The target is a nucleoside 2-deoxyribosyltransferase-like protein from Chitinophagaceae, possibly a single domain of it: MNVFNPPQRVIAHQRKIIFLAGSIEMGAAKEWQQQAIELFDSLIPEEEKNDYLILNPRRPDWDSSWKQAYEDPQFYQQVKWELSSLQKANYVLVYFDPATKSPVSMLELGAFHHKAIVVCPDGFWRKGNIDIFCEEFLIKQVADLENAVKLIVAD

The starting binder is a nanobody: QVQLVESGGGSVQAGGSLRLSCAASGNTFRLYSMGWFRQAPGKEREGVAALNTKDGKTYYADSVKGRFTVSLDNAKNTVYLQMNSLKPEDTALYYCAAVSWRLLRRPLNPALYDYWGQGTQVTVSA

Computed backbone of the complex, before any changes:
């Protein structure tokens, strides 16, 4: 399976494209994206692995000195990459780390809810909002990353 | 919430036809995949036919291709299964199911569906 990070150009020829939407919080979130990638690698049958593309917005070379503002070219490029990737994805896996507030992940859930699978552990500061939102919009919410990956792989 | 109600089941002789209906109600505009499943006594539930409600793409089990047709009436939020050339091995309890996302590769996998009807019996006599 292929894993792409920004700013890598995405030419999506794969049949199953997954965007890892969720807590990053300047590294405050645990490495849940790597956990998800490892789960995909272990759970996808070998003959199907070439059909998967994982789009991971979390990058090790993120510079915390970049302004999170429209005029900052590095930030603008990152956000455009994320939005383009969200539009290309077949599944948006949204993980809410209880150690974070993740306001952008909540915004992305609202915009792409029709293809979202949500993992929101107890302790997330707005879990009540997430749970009610998912119920109202019929958004798939599962208990943990393993269940989310299994569901995607079962398709 | 979403509710699914099947109708149109019954008994027919081999070679006959039946048309099943599945009326969906509630928050139905969020349903992207709908399908028909069946379970014969002592067997596992299996996918029969499915469709994507937004683009109309259809999927069929090999055992029913050319004999069964799934279709959607968007105005009535109703999915149909036209079953022609029925065989005794088509005898089963038939279920309608739906899920709120677009299935890509295995739309006949019952484990992917969240909303289920009560089922309607189809019996095909030799």
């Amino acid at each position: 399976m292929n894993v792409f990070n920004p700013p890598q150009r995405v030419i999506a020829h794969q049949r199953k494209i997954i965007f890892l939407a969720g807590s990053i919080e300047m590294g405050a979130a645990k490495e849940w994206q790597q956990q998800a990638i490892e789960l995909f690698d272990s759970l996808i049958p070998e003959e199907e692995k070439n059909d998967y593309l994982i789009l991971n917005p979390r990058r090790p070379d993120w510079d915390s000195s970049w302004k999170q503002a429209y005029e900052d070219p590095q930030f603008y490029q990152q956000v455009k990459w994320e939005l383009s990737s969200l539009q290309k994805a077949n599944y948006v896996l949204v993980y809410f780390d209880p150690a974070t507030k993740s306001p952008v992940s909540m915004l992305e859930l609202g915009a792409f809810h029709h293809k979202a699978i949500v993992v929101c552990p107890d302790g997330f500061w707005r879990k009540g909002n997430i749970d009610i939102f998912c119920e109202e919009f019929l958004i798939k919410q599962v208990a943990d990353l393993e269940n989310a990956v299994k569901l995607i792989v079962a398709d | 919430q979403v509710q699914l109600v099947e109708s149109g089941g019954g008994s027919v002789q081999a070679g006959g036809s039946l048309r099943l209906s599945c009326a969906a109600s509630g928050n139905t505009f969020r349903l992207y995949s709908m399908g028909w499943f069946r379970q014969a006594p002592g067997k596992e539930r299996e996918g029969v036919a499915a469709l994507n409600t937004k683009d109309g793409k259809t999927y069929y089990a090999d055992s029913v291709k050319g004999r069964f047709t799934v279709s959607l009436d968007n105005a009535k939020n109703t999915v149909y299964l036209q079953m022609n050339s029925l065989k005794p091995e088509d005898t089963a309890l038939y279920y309608c199911a739906a899920v709120s996302w677009r299935l890509l590769r295995r739309p006949l996998n019952p484990a992917l569906y969240d909303y289920w009807g009560q089922g309607t019996q189809v019996t095909v006599s030799a």

The site spans the target's helical residues Glu48, Asp51, Glu135 to Phe137 and Leu151 to Ala154, strand residues including Lys16, Tyr91 and Ile117, and loop residues including Asn90, His114, Leu138, Lys140 and the terminal Asp155. The nanobody meets it through CDR1 and CDR3, numbered here sequentially rather than by an antibody convention.

Every structure and every verdict on binding below comes from computation, not experiment. Each mutant is compared with the parent sequence, the best design so far, and replaces it only if superior.

## Mutant 1: positions 27, 103 and 105

The mutant N27I, L103I, R105H is inferior by the score. In CDR1, Ile27 loses asparagine's hydrogen bond to the target's Glu136 backbone, and in CDR3, Ile103 leaves Asp155. His105 hydrogen-bonds to Tyr91 and Asp155 but gives up arginine's salt bridges with Glu48 and Asp51. Lost charge pairing plausibly contributes, although the whole pose also shifts.

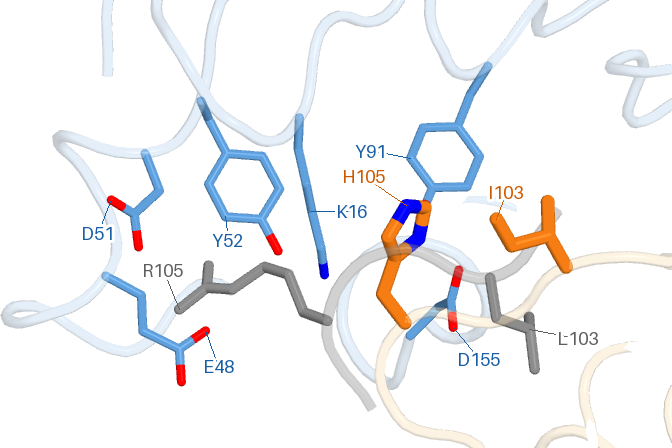
R105H and L103I near Glu48, Asp51, Tyr91 and Asp155, with old side chains gray, new ones orange and target residues blue. Each close-up shows one of several predicted models, with close polar atoms joined by dashes; the text counts only contacts that most of the models share.

## Mutant 2: positions 103 and 114

Combining L103Q with D114L is far inferior by the score, and no reliable pose emerges. The binder's Leu103 normally rests on Asp155, while its Asp114 pairs with the target's Lys140. Leucine cannot form that salt bridge, though either replacement could be responsible.

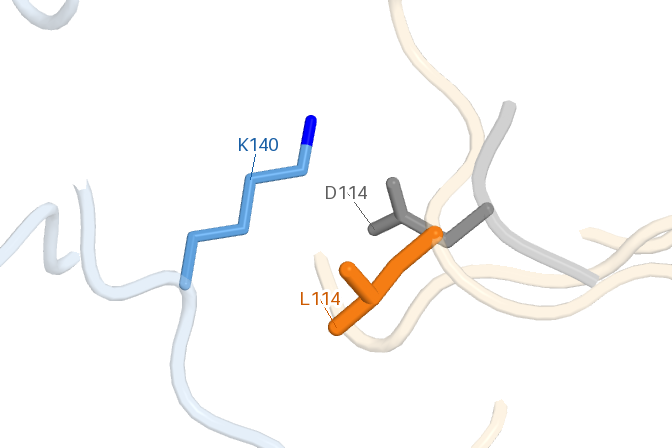
D114L beside the target's Lys140.

## Mutant 3: position 102

By the score, R102Q is inferior. Arg102 in CDR3 only grazes the target's Tyr91 and Asp155, and glutamine only grazes His114. Other contacts rearrange, with the binder's Arg30 leaving Phe137 and Leu103 moving from Asp155 to Lys115, but no clear cause stands out.

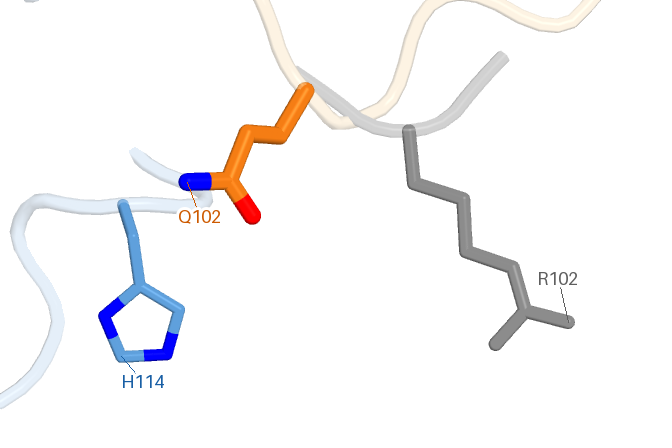
R102Q beside the target's His114.

## Mutant 4: position 106

R106I alone is far inferior by the score and leaves the placement uncertain. Arg106 in CDR3 forms a salt bridge with the target's Glu48 and hydrogen-bonds to the backbone of Val153 and Asp155. Isoleucine's side chain offers neither charge nor hydrogen-bond donors, which probably explains the loss.

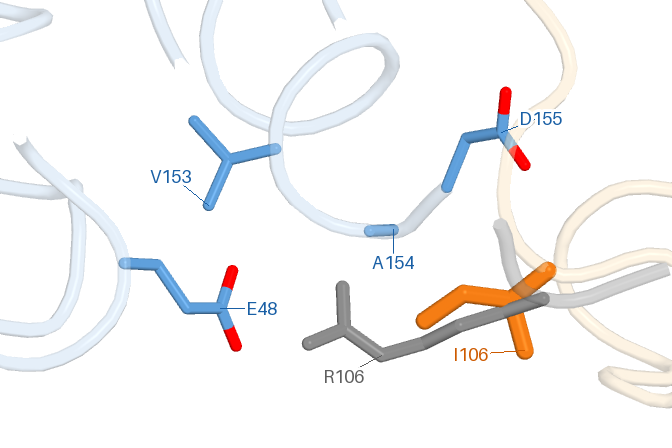
R106I laid onto the parent pose, near Glu48, Val153 and Asp155.

## Mutant 5: positions 101 and 112

With W101A and L112M, the design is far inferior by the score and has no dependable model. The parent's Trp101 lies against the target's Tyr91, Ile117 and Leu151, a hydrophobic patch that alanine is too small to cover. Leu112's contact with Ala154 and Asp155 may suffer too.

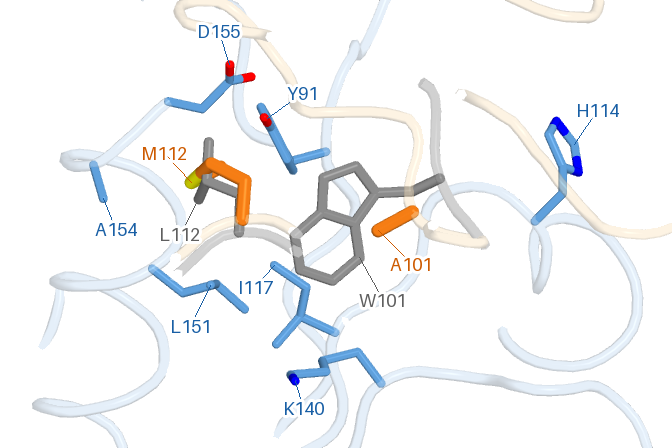
W101A and L112M laid onto the parent pose, near Tyr91, Ile117, Leu151 and Ala154.

## Mutant 6: positions 104 and 115

The CDR3 pair L104S and Y115H is inferior by the score, with its binding mode unresolved. Serine lacks the nonpolar bulk that Leu104 sets against the target's Asn90 and Tyr91. The binder's Tyr115 merely brushes Leu138, so position 104 is the likelier cause.

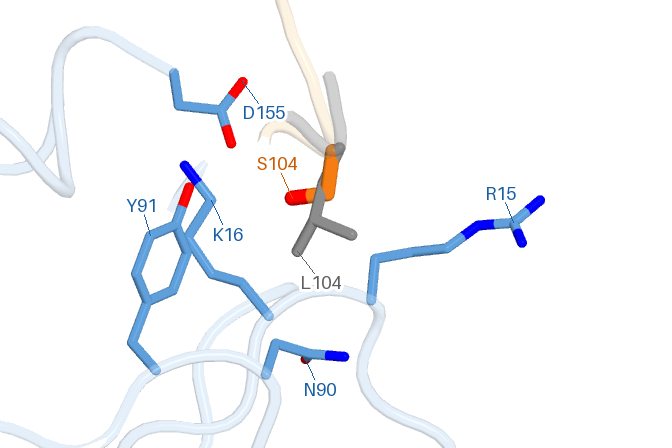
L104S laid onto the parent pose, near Asn90, Tyr91 and Asp155.

## Mutant 7: positions 103 and 112

L103M together with L112R proves far inferior by the score. Both leucines lie against the end of the target chain, where arginine might seem to suit Asp155. No trustworthy pose results, however, and the two effects cannot be separated.

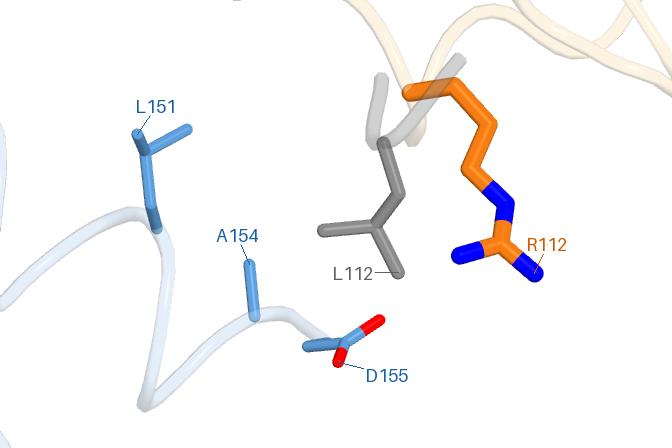
L112R near the target's Leu151, Ala154 and Asp155.

## Mutant 8: positions 109 and 114

The mutant N109D, D114N is far inferior by the score and cannot be placed with confidence. Asn109 hydrogen-bonds to the target's Ala154 backbone, probably as a donor, a role aspartate cannot fill. Asn114 keeps aspartate's shape but lacks the charge that complements Lys140.

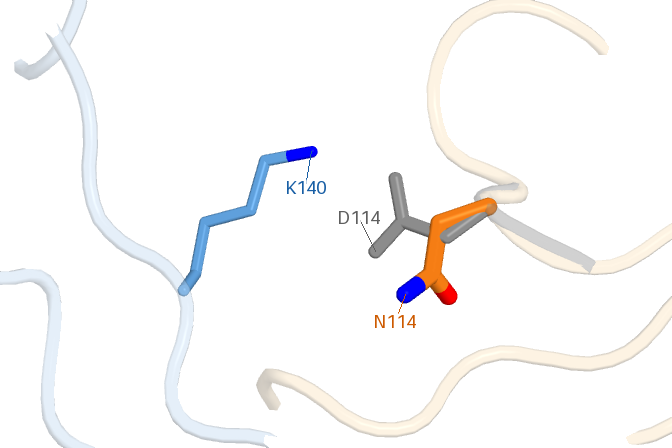
D114N laid onto the parent pose, beside Lys140.

## Mutant 9: positions 100, 103 and 114

Together, S100L, L103K and D114Q are inferior by the score. Leu100 still touches the target's Leu138 but loses serine's hydrogen bond to its backbone. Lys103 scarcely reaches Asp155, and Gln114 scarcely reaches Lys140. The pose shifts, separating the binder's Trp101 from Tyr91, so several losses may add up.

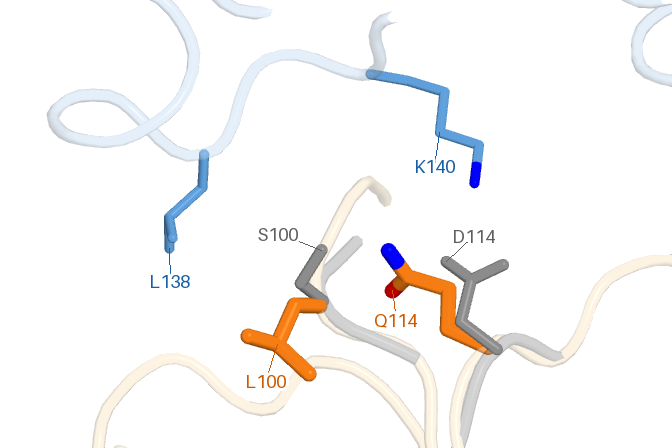
S100L and D114Q near Leu138 and Lys140, with the old binder laid onto the new pose.

## Mutant 10: position 32

Y32F is equivalent by the score, so the parent sequence stays. Either CDR1 ring rests against the target's His114, suggesting that the tyrosine hydroxyl adds little.

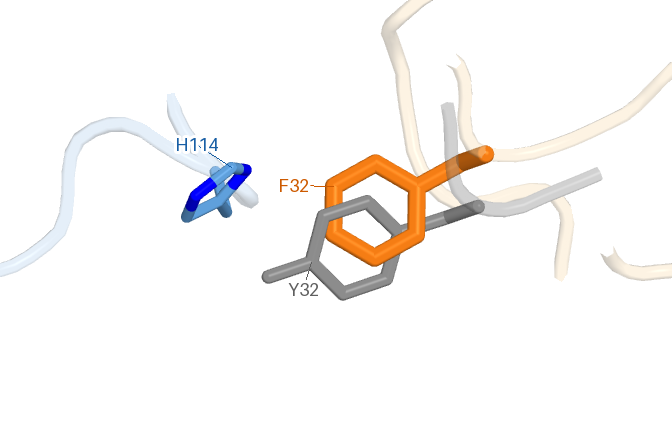
Y32F beside the target's His114.

## Mutant 11: positions 30, 100 and 104

The combination R30L, S100M, L104H is far inferior by the score and yields no credible complex. Arg30 normally lies on the target's Phe137 and Leu138. Methionine removes Ser100's hydroxyl, and histidine puts a polar ring where Leu104 meets Tyr91. Blame cannot be assigned individually.

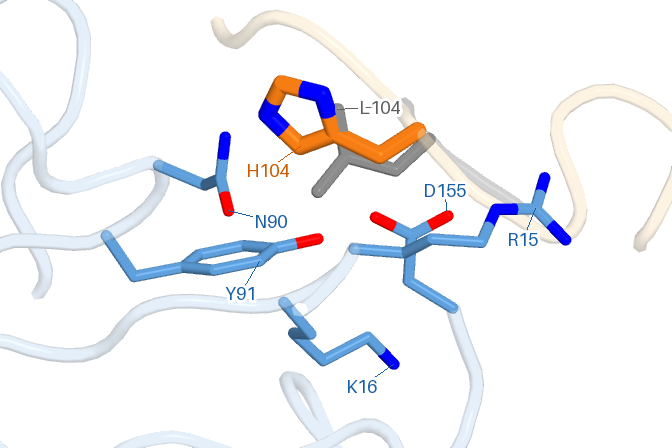
L104H near the target's Asn90, Tyr91 and Asp155.

## Mutant 12: positions 104, 107 and 114

By the score, L104P, P107S and D114F are jointly far inferior, and the pose is indeterminate. Proline lacks the amide hydrogen that Leu104's backbone may donate to the target's Asp155. Replacing Pro107, which hardly meets the target, could loosen CDR3, while Phe114 forfeits the Lys140 salt bridge.

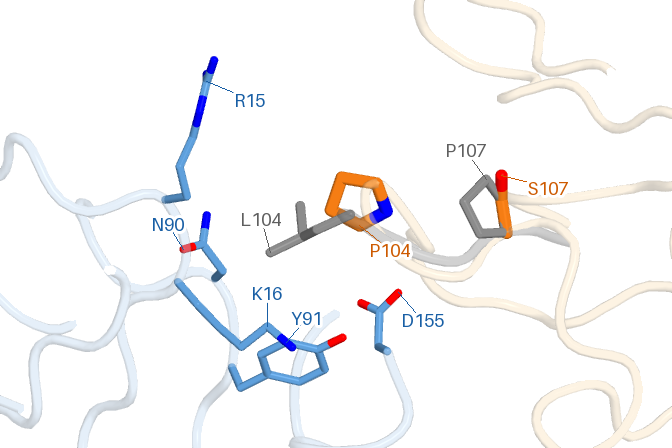
L104P and P107S laid onto the parent pose, near Asn90, Tyr91 and Asp155.

## Mutant 13: positions 104 and 114

L104N with D114Y is far inferior by the score, without a convincing binding mode. Asparagine is close to leucine in size but polar, and probably suits the target's Tyr91 ring less well. Tyrosine offers Lys140 no opposite charge.

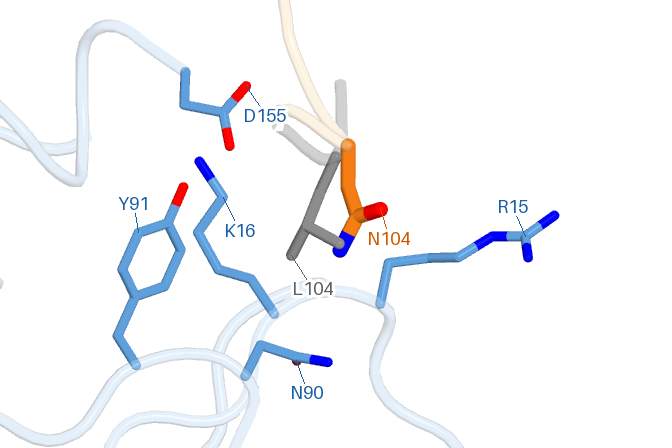
L104N laid onto the parent pose, near Asn90, Tyr91 and Asp155.

## Mutant 14: positions 103 and 105

Pairing L103I with R105P gives a mutant far inferior by the score, whose position on the target is unclear. Proline removes Arg105's salt bridges with Glu48 and Asp51 and constrains a backbone that hydrogen-bonds to Asp155. Mutant 1 retains a pose with Ile103, which points toward the proline.

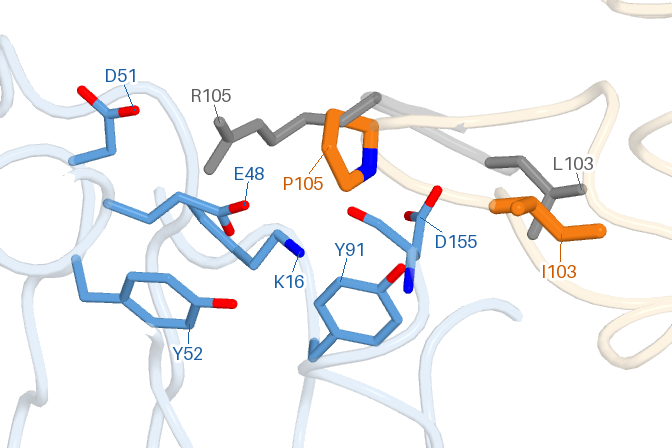
R105P and L103I laid onto the parent pose, near Glu48, Asp51 and Asp155.

## Mutant 15: positions 27, 30 and 112

The set N27F, R30Y, L112P is far inferior by the score, and its modelled placement is unreliable. The CDR1 rings face the target's Phe137 and Leu138, but Phe27 cannot reproduce asparagine's hydrogen bond to Glu136. Proline may also distort CDR3 beside Ala154.

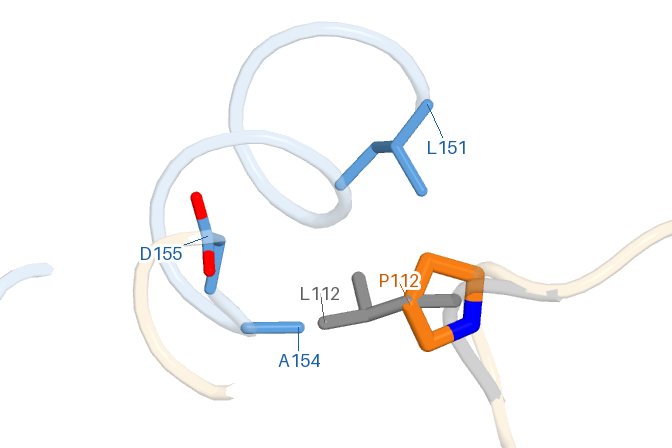
L112P laid onto the parent pose, near Leu151, Ala154 and Asp155.

## Mutant 16: position 99

V99D is superior by the score and becomes the parent sequence. Val99, at the base of CDR3, makes no lasting target contact, whereas aspartate joins the binder's Asp114 in pairing with the target's Lys140. This salt bridge is the likely source of the gain. Elsewhere, the binder's Val2 gains contact with Leu138, while Leu103 slips from Asp155.

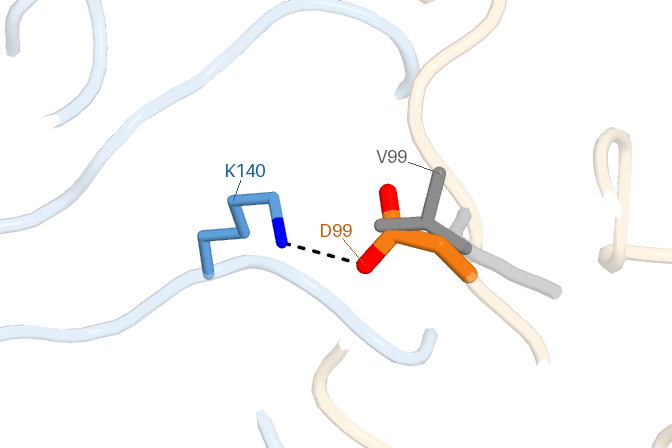
V99D beside the target's Lys140.

## Mutant 17: positions 30 and 102

Adding R30L and R102Q is superior by the score, and both are carried forward. Leu30 keeps arginine's contacts with the target's Phe137 and Leu138, with a side chain better matched to their hydrophobicity. Gln102 stays against His114 and gains a backbone-to-backbone hydrogen bond there. Both replacements appeared earlier in inferior mutants, so their value seems to depend on context.

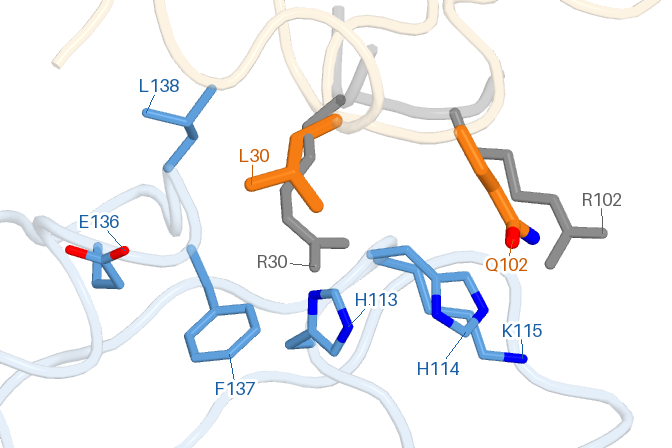
R30L and R102Q near the target's His114, Phe137 and Leu138.

## Mutant 18: positions 32, 53 and 103

The mutant Y32Q, T53I, L103F is superior by the score, and all three replacements are kept. Gln32 trades ring contact with the target's His114 for a hydrogen bond to its backbone. The larger Phe103 lies against Asp155, which leucine now only skims. Position 53 in CDR2 has no stable target contact before or after. The binder's Arg105 also regains its Glu48 salt bridge, and no single replacement can claim the credit.

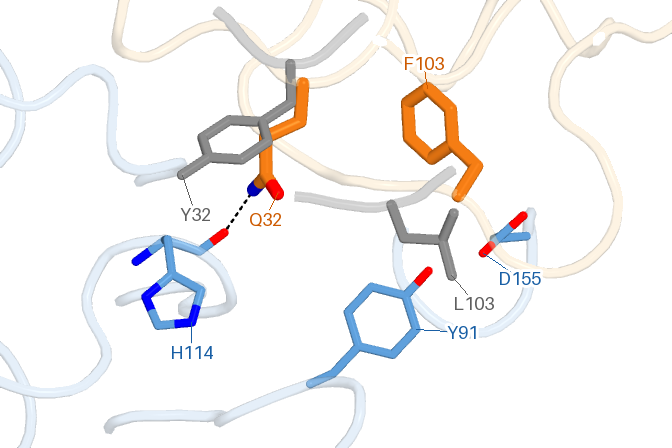
L103F and Y32Q near the target's Tyr91, His114 and Asp155.

## What the target favors

The best design carries R30L, Y32Q, T53I, V99D, R102Q and L103F. It is far superior to the starting nanobody by the score, with a confidently predicted interface: QVQLVESGGGSVQAGGSLRLSCAASGNTFLLQSMGWFRQAPGKEREGVAALNIKDGKTYYADSVKGRFTVSLDNAKNTVYLQMNSLKPEDTALYYCAADSWQFLRRPLNPALYDYWGQGTQVTVSA

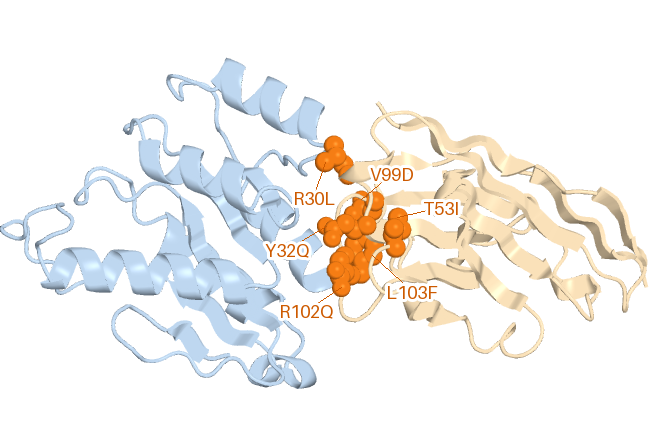
The final complex, with the target pale blue, the binder pale orange and side chains that differ from the start as orange spheres.

The predictions favor complementary charge on the binder: Arg105 and Arg106 toward the target's Glu48, with Arg105 also reaching Asp51, and Asp99 and Asp114 toward Lys140. Single replacements support positions 99 and 106 most directly.

They also favor nonpolar bulk, with Trp101 on the target's Tyr91, Ile117 and Leu151, Leu30 on Phe137 and Leu138, Leu104 beside Asn90, and Phe103 and Leu112 at the chain's end. Exposed target backbone is served by the polar Asn27, Gln32, Ser100 and Asn109, although position 32 also tolerates an aromatic ring.

The predictions disfavor removing the charge at binder positions 105, 106 or 114, shrinking Trp101, making position 104 polar, or introducing proline where CDR3 follows Ala154 and Asp155. Except at position 106, these cautions rest on combined replacements and are less certain.